Student: One residue stands out at this site, a loop aspartate on the target that meets both an arginine and a tyrosine of the binder. The target is tryptophan synthase subunit alpha from Providencia, and the binder is a nanobody.

The target sequence is: MKITYRHEENQDIIELAYTILEKDNLRYALESVTRKADVEIKTYGFIFKRTIIIGQPDQIQIAGKALARRYSH

The starting nanobody is: QWQLVESGGGLVQAGGSLRLSCTASGFTIIGYSFGWYRQTAGNEREWVAYITRTGDTNYADSVKGRFTISRDNAKNTVYLQMNSLKPEDTAVYYCTARRQSSFDTNPPYWGQGTPVTVSS

Predicted starting complex, target first:
Amino acid sequence: MKITYRHEENQDIIELAYTILEKDNLRYALESVTRKADVEIKTYGFIFKRTIIIGQPDQIQIAGKALARRYSH
Amino acid sequence: QWQLVESGGGLVQAGGSLRLSCTASGFTIIGYSFGWYRQTAGNEREWVAYITRTGDTNYADSVKGRFTISRDNAKNTVYLQMNSLKPEDTAVYYCTARRQSSFDTNPPYWGQGTPVTVSS
């Protein structure tokens, strides 16, 4: 799974690029994100998926910490 | 028509308390998460508090221990209890509602805002 961060004028974005085989593991991480942060989530694709997480900078910081806890050391 | 209506704002002395209400009409709040944001003139909206559809909460550091977000699904209403108010809490307060799922969410609905003034 590839994670990228972007800064836009009034919002920040986390983009996740992954395959359908990774969806079940990602579900737990996204549940942790939505438990803590008020963010918009959009998912595209079938086998090759992209999930875009969008929010105010402070909410994206919270979301990024929740993802990092699941996917990095 | 889907609406969020805030109420309970007003003028209060520093150290006082207010309870804001956010009532939804046109939809049931059961499947929705809610946020409270505040804005002063010339500034961006600042996140204050968040509550999930199942009742998990999170708060901005500036309000932790003083503010409590809660929900009453039967009354279709979310509350923000604001205690130990300070002059820096002066703002227009907005509630937001968003349907949450792990992989797709909707854009938020926004209320019209309720002004809160905290005098010293």

Tutor: That is target D38, counting sequentially along each chain rather than by an antibody scheme. It forms a salt bridge with binder R98 and a hydrogen bond with binder Y37. The binder's CDR2 loop covers target T34 to D38, while CDR3 lies against a helix and a strand. All structures and binding changes here are computational predictions, not measurements.

Student: Does the binder's Y50->I variant hold on to the target more tightly?

Tutor: Seemingly not; its predicted grip loosens. In CDR2, Y50 lies along target T34 to D38 and hydrogen bonds to the backbone of T34 and A37. Isoleucine has neither ring nor hydroxyl, which may be why this candidate has no reliable placement.

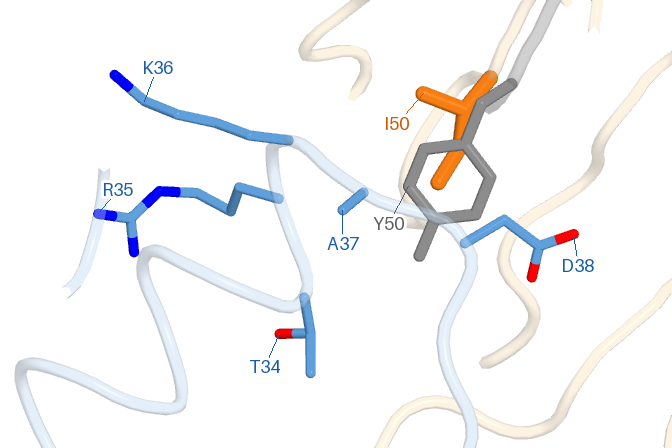
Y50->I beside target T34 to D38, with the old side chain gray, the new one orange and target residues blue. Each close-up shows one of several predicted models, with close polar atoms joined by dashes; the text counts only contacts that most of the models share.

Student: What's the likely effect of F103->D?

Tutor: Likely a large loss in binding. F103, in CDR3, rests against target K23, L26, R27 and L30 on the helix, while its backbone pairs with T43 on the strand. The variant's pose is uncertain, but a small charged group probably suits that greasy patch poorly.

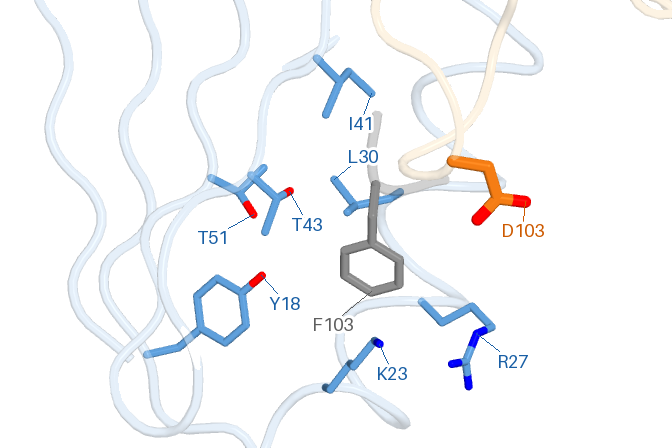
F103->D laid onto the earlier pose, near target K23, R27, L30 and T43.

Student: Does S102->F tend to improve or spoil binding?

Tutor: It is predicted to do neither. Binder S102 only grazes the target, whereas phenylalanine leans on R27, L30 and E31, and binder D56 gains a salt bridge to target R35. The added contacts bring no evident benefit, so serine stays.

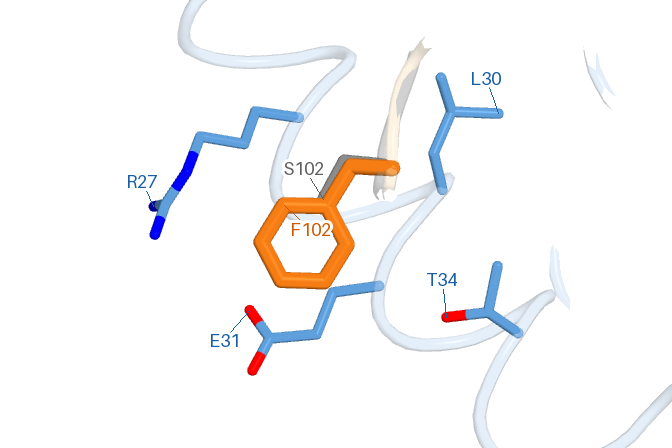
S102->F beside target R27, L30, E31 and T34.

Student: Can you tell me whether R98->Y improves or worsens binding?

Tutor: It worsens predicted binding greatly. Besides pairing with target D38, this CDR3 arginine hydrogen bonds to the backbone of V39 and touches E40. Tyrosine offers that acidic stretch no positive charge, a plausible reason why no convincing complex emerges.

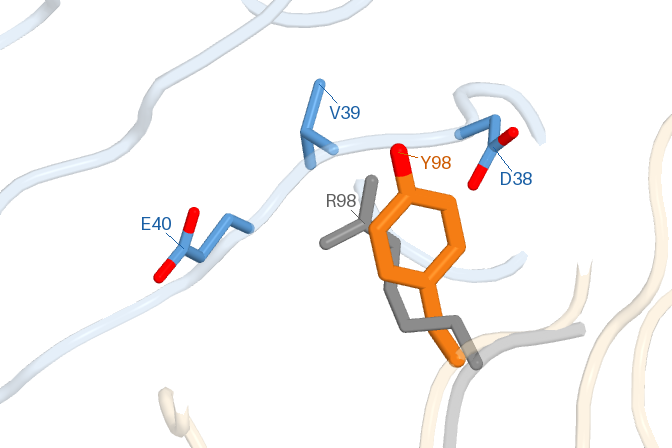
R98->Y laid onto the earlier pose, beside target D38, V39 and E40.

Student: Tell me whether T96->R/R98->Y/S101->I/P107->S gains or loses affinity.

Tutor: It loses a great deal of predicted affinity and has no dependable pose. Binder T96, S101 and P107 only brush the target. R98->Y is damaging enough alone, and the accompanying replacements, even with a new arginine nearby, fail to compensate.

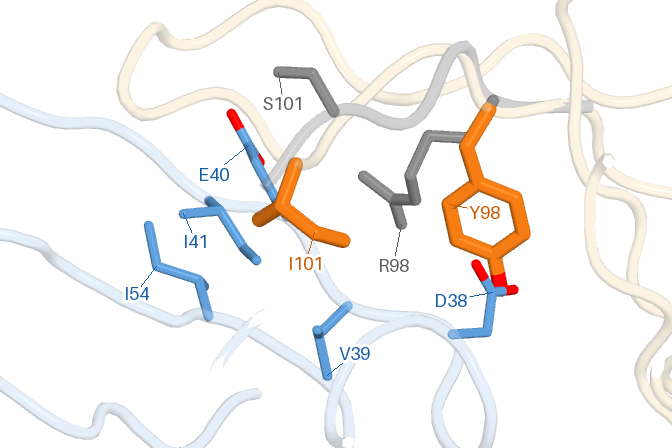
R98->Y and S101->I laid onto the earlier pose, near target D38 to I41.

Student: Does R98->S hold on more tightly?

Tutor: Seemingly not; its modelled grip loosens sharply, and its placement is unclear. Serine cannot form the salt bridge to target D38. Since small and bulky replacements both fare badly, I infer that arginine's charge and reach matter.

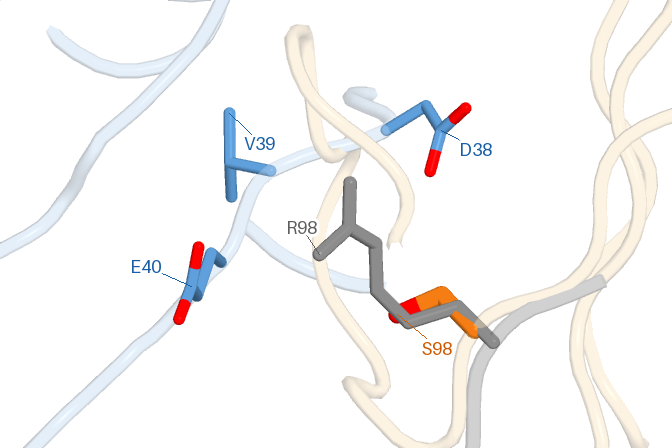
R98->S laid onto the earlier pose, beside target D38, V39 and E40.

Student: What's the likely effect of T52->S?

Tutor: Likely a large gain in binding. This CDR2 residue sheds a methyl group and still rests on target R35. Elsewhere, binder W47 now touches target D58, and binder S102 hydrogen bonds to target E31. The nanobody may settle differently, though the local contacts don't explain so large a gain. This becomes the best design so far, and S52 carries forward.

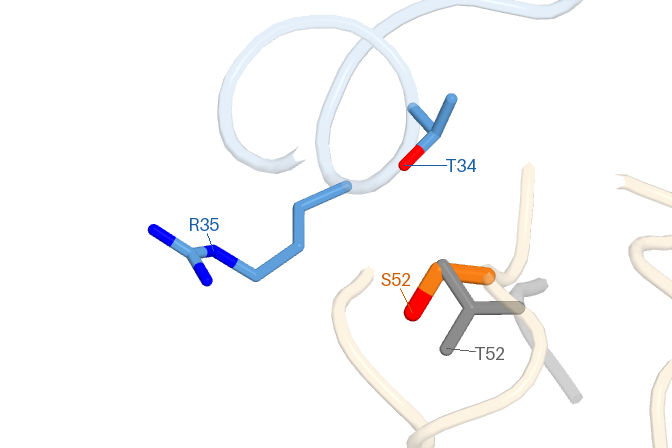
T52->S beside target T34 and R35.

Student: Does S52->M tend to improve or spoil that design's binding?

Tutor: It is expected to spoil it badly. Serine sits against target R35, while the methionine candidate cannot be placed with confidence. A long nonpolar chain may be a poor match for this polar end of the helix.

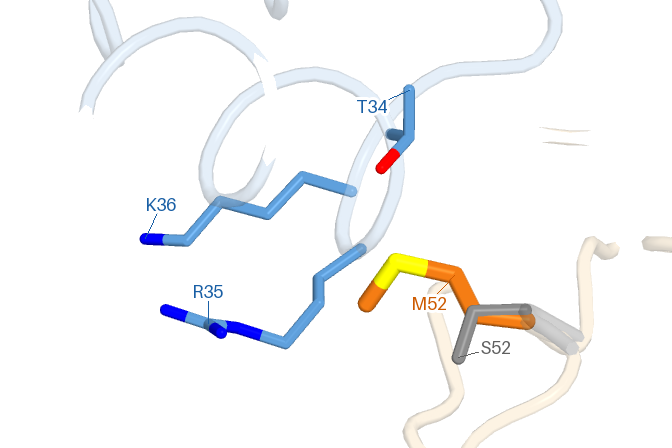
S52->M laid onto the earlier pose, near target T34, R35 and K36.

Student: Can you tell me whether Y50->L improves or worsens binding?

Tutor: It worsens computed binding. Leucine keeps contact with target K36, A37 and D38, but gives up T34, R35 and the hydrogen bonds to the backbone. Binder W47 also leaves target D58. Hydrophobic bulk apparently does only part of tyrosine's job.

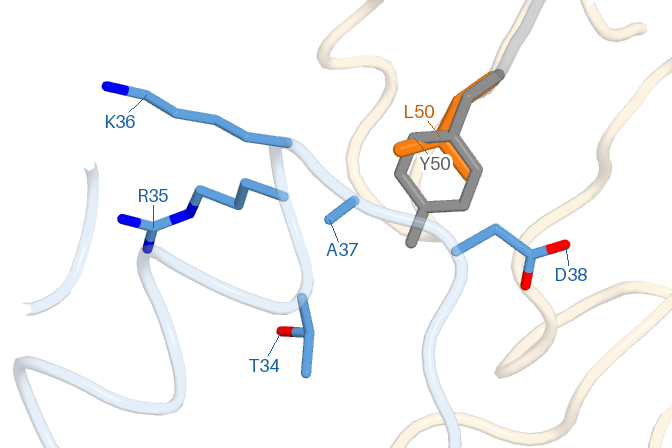
Y50->L beside target T34 to D38.

Student: Tell me whether F103->D gains or loses affinity with S52 present.

Tutor: It again loses predicted affinity heavily, with no trustworthy pose. The improvement in CDR2 apparently cannot make up for removing the ring that covers target L26 and L30.

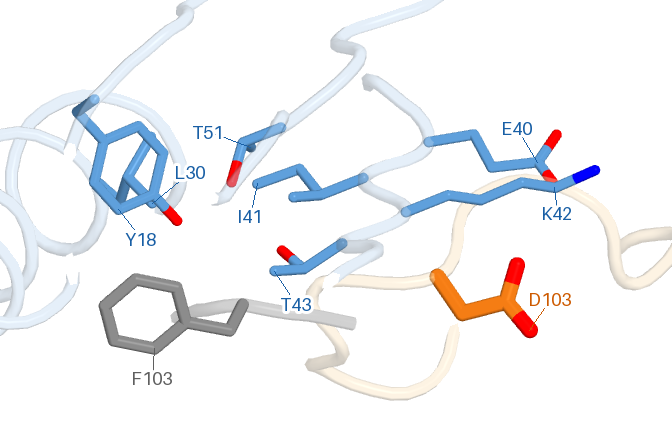
F103->D laid onto the earlier pose, near target L30, I41 and T43.

Student: Does Y50->L/R53->I/F103->Y/T105->S hold on more tightly?

Tutor: Seemingly not; its predicted grip stays similar. L50 sheds the same contacts as before, and I53 loses arginine's faint touch on target E31. Y103 keeps a ring against the helix and adds a hydrogen bond to target K23's backbone. S105 retains the hydrogen bonds to target I41 but not the packing. Since Y50->L alone hurts, the other replacements seem to offset it, though none can be singled out. None is kept.

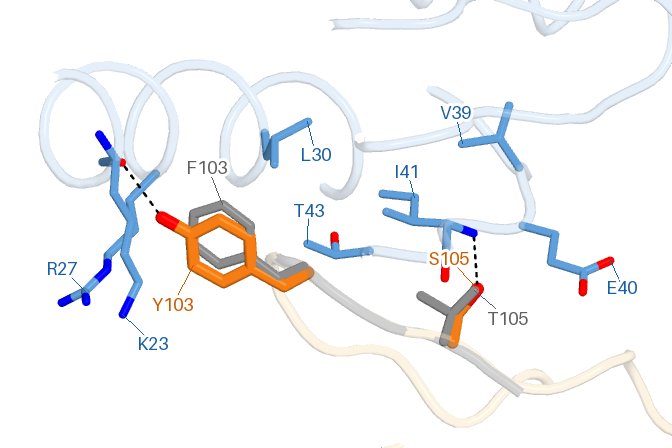
F103->Y and T105->S near target K23, R27, L30, I41 and T43.

Student: What's the likely effect of Y50->E/D56->I/N58->W/S102->R?

Tutor: Likely a large loss in binding, with the pose unresolved. The candidate replaces Y50 and N58, which hydrogen bond to the target backbone around K36, along with D56, which touches target R35, and S102, which bonds to target E31. The blame cannot be divided among them.

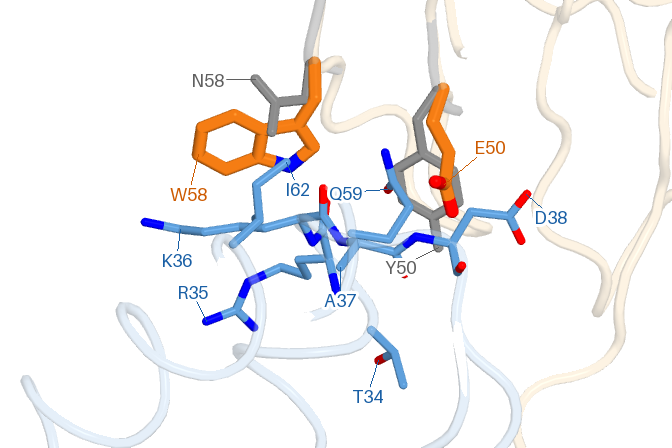
Y50->E and N58->W laid onto the earlier pose, near target T34 to D38, Q59 and I62.

Student: Does D56->W tend to improve or spoil binding?

Tutor: It is predicted to spoil it severely. In CDR2, D56 sets a small negative group beside positive target R35. Tryptophan removes that charge and adds bulk; either could be responsible, and there is no reliable pose to distinguish them.

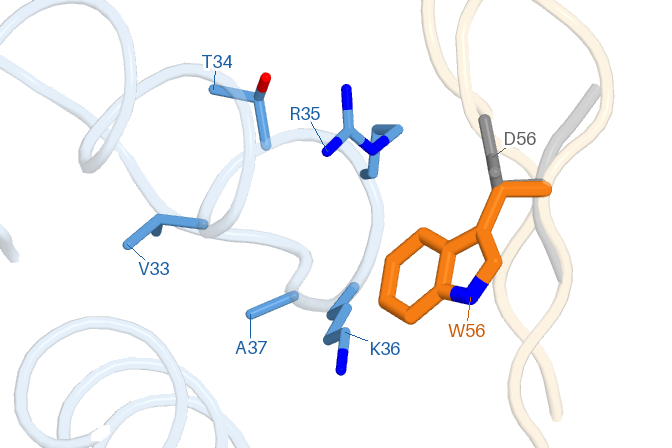
D56->W laid onto the earlier pose, near target V33 to A37.

Student: Can you tell me whether Y50->M improves or worsens binding?

Tutor: It greatly worsens modelled binding. Methionine touches target R35, K36 and A37 but loses T34, D38 and tyrosine's hydrogen bonds, while binder W47 parts from target D58. A flexible chain seems a poor substitute for a flat ring with a polar tip.

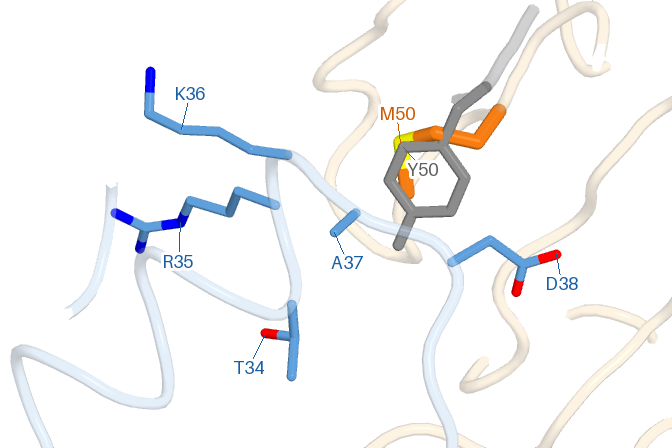
Y50->M beside target T34 to D38.

Student: Tell me whether Y50->T/R53->H/T54->E/S102->M gains or loses affinity.

Tutor: It loses much of its computed affinity, and its position is uncertain. Binder R53 and T54 only skim the target, whereas Y50 and S102 supply hydrogen bonds. Losing tyrosine is a reasonable suspect, but this candidate doesn't isolate it.

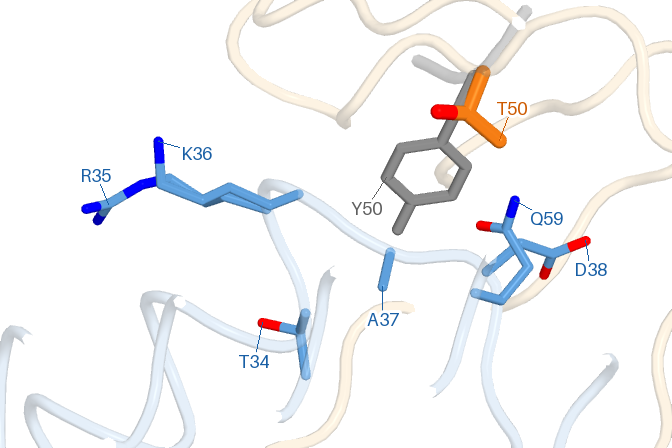
Y50->T near target T34 to D38 and Q59.

Student: Does T54->Y hold on more tightly?

Tutor: Seemingly yes; predicted binding improves. In CDR2, threonine hardly reaches target R35, while tyrosine lies against it and hydrogen bonds to E31. Target E31 also gains a salt bridge from binder R53 and contact with binder S102. The longer side chain seems to bridge a gap to the helix. Y54 joins S52 in the best design so far.

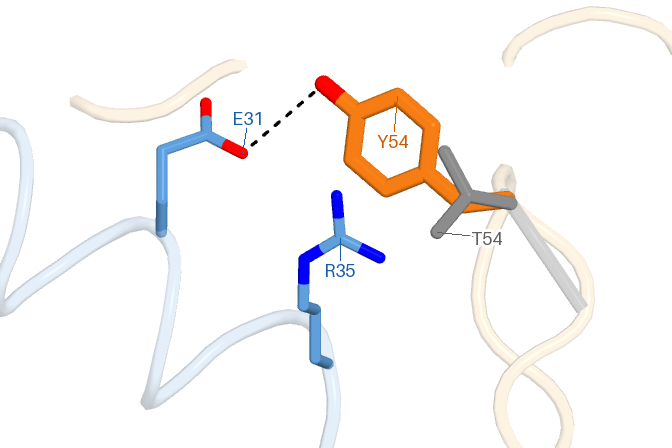
T54->Y beside target E31 and R35.

Student: What's the likely effect of Y50->L on this new background?

Tutor: Likely a loss in binding again. Leucine still meets target K36, A37 and D38, but cannot bond to the backbone of T34 and A37 as tyrosine does. Y54 doesn't appear to make Y50 dispensable.

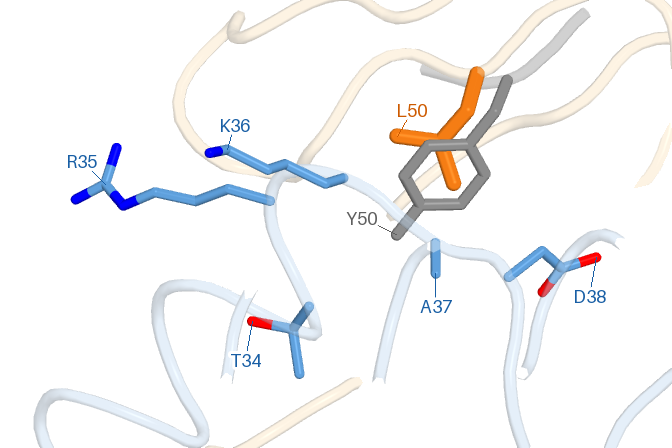
Y50->L beside target T34 to D38.

Student: Does Y32->F tend to improve or spoil binding?

Tutor: It seems to do neither in the predictions. Neither ring at this CDR1 position makes lasting contact with the target, so the hydroxyl probably matters little. The best design so far is unchanged.

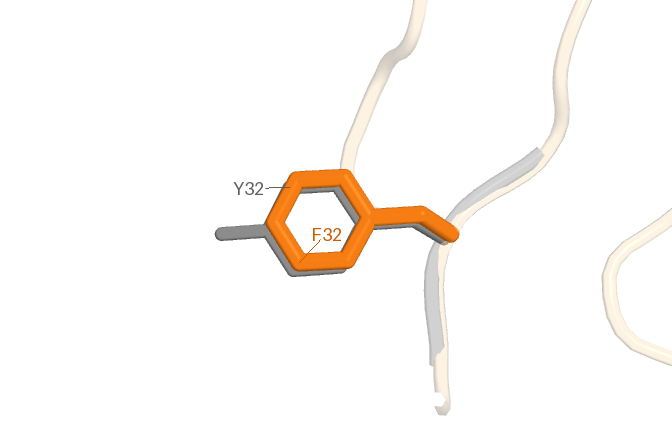
Y32->F, with no target residue close enough to draw.

Student: Can you tell me whether Y32->F/S52->Q/D104->T/P108->A improves or worsens binding?

Tutor: It improves predicted binding, and all of these replacements are kept. Q52 stays against target R35 and adds hydrogen bonds to E31 and T34. T104 gives up aspartate's bond to target T43's backbone, while F32 and A108 have no steady target contact. Elsewhere, binder Y37, N58 and T105 gain packing on target D38, K36 and E40 respectively, but binder Y54 loses its contacts and R98 its bond to target V39. Glutamine's amide can bond where the similarly long methionine cannot, an appealing explanation, though the gain belongs to the combination.

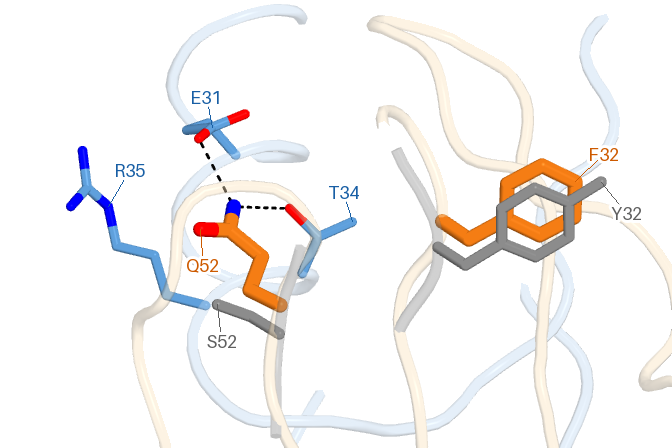
S52->Q and Y32->F, with target E31, T34 and R35.

Student: Which design is best overall?

Tutor: That one, with far better predicted binding than the start, from which it differs by Y32->F/T52->Q/T54->Y/D104->T/P108->A.

Its sequence is: QWQLVESGGGLVQAGGSLRLSCTASGFTIIGFSFGWYRQTAGNEREWVAYIQRYGDTNYADSVKGRFTISRDNAKNTVYLQMNSLKPEDTAVYYCTARRQSSFTTNPAYWGQGTPVTVSS

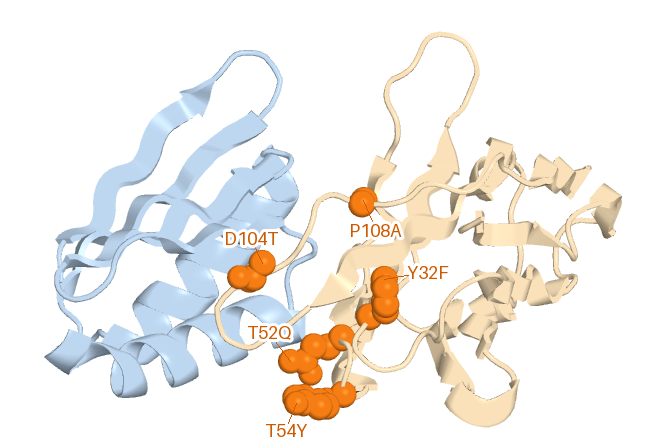
The final complex, with the target pale blue, the binder pale orange and side chains that differ from the start as orange spheres.

Student: So what does this target want from a binder?

Tutor: The predictions favor tyrosine at binder position 50 to bond to the target backbone at T34 and A37, arginine at 98 to pair with target D38, and an aromatic ring at 103 against the helix around target L30. Near target E31 and R35, they favor side chains with polar groups: serine at 52, or glutamine in the final combination, tyrosine at 54 and aspartate at 56. Binder positions 32 and 102 accept phenylalanine without benefit on its own. They argue against aliphatic replacements at 50, methionine at 52, tryptophan at 56, removing the charge at 98 and putting aspartate at 103.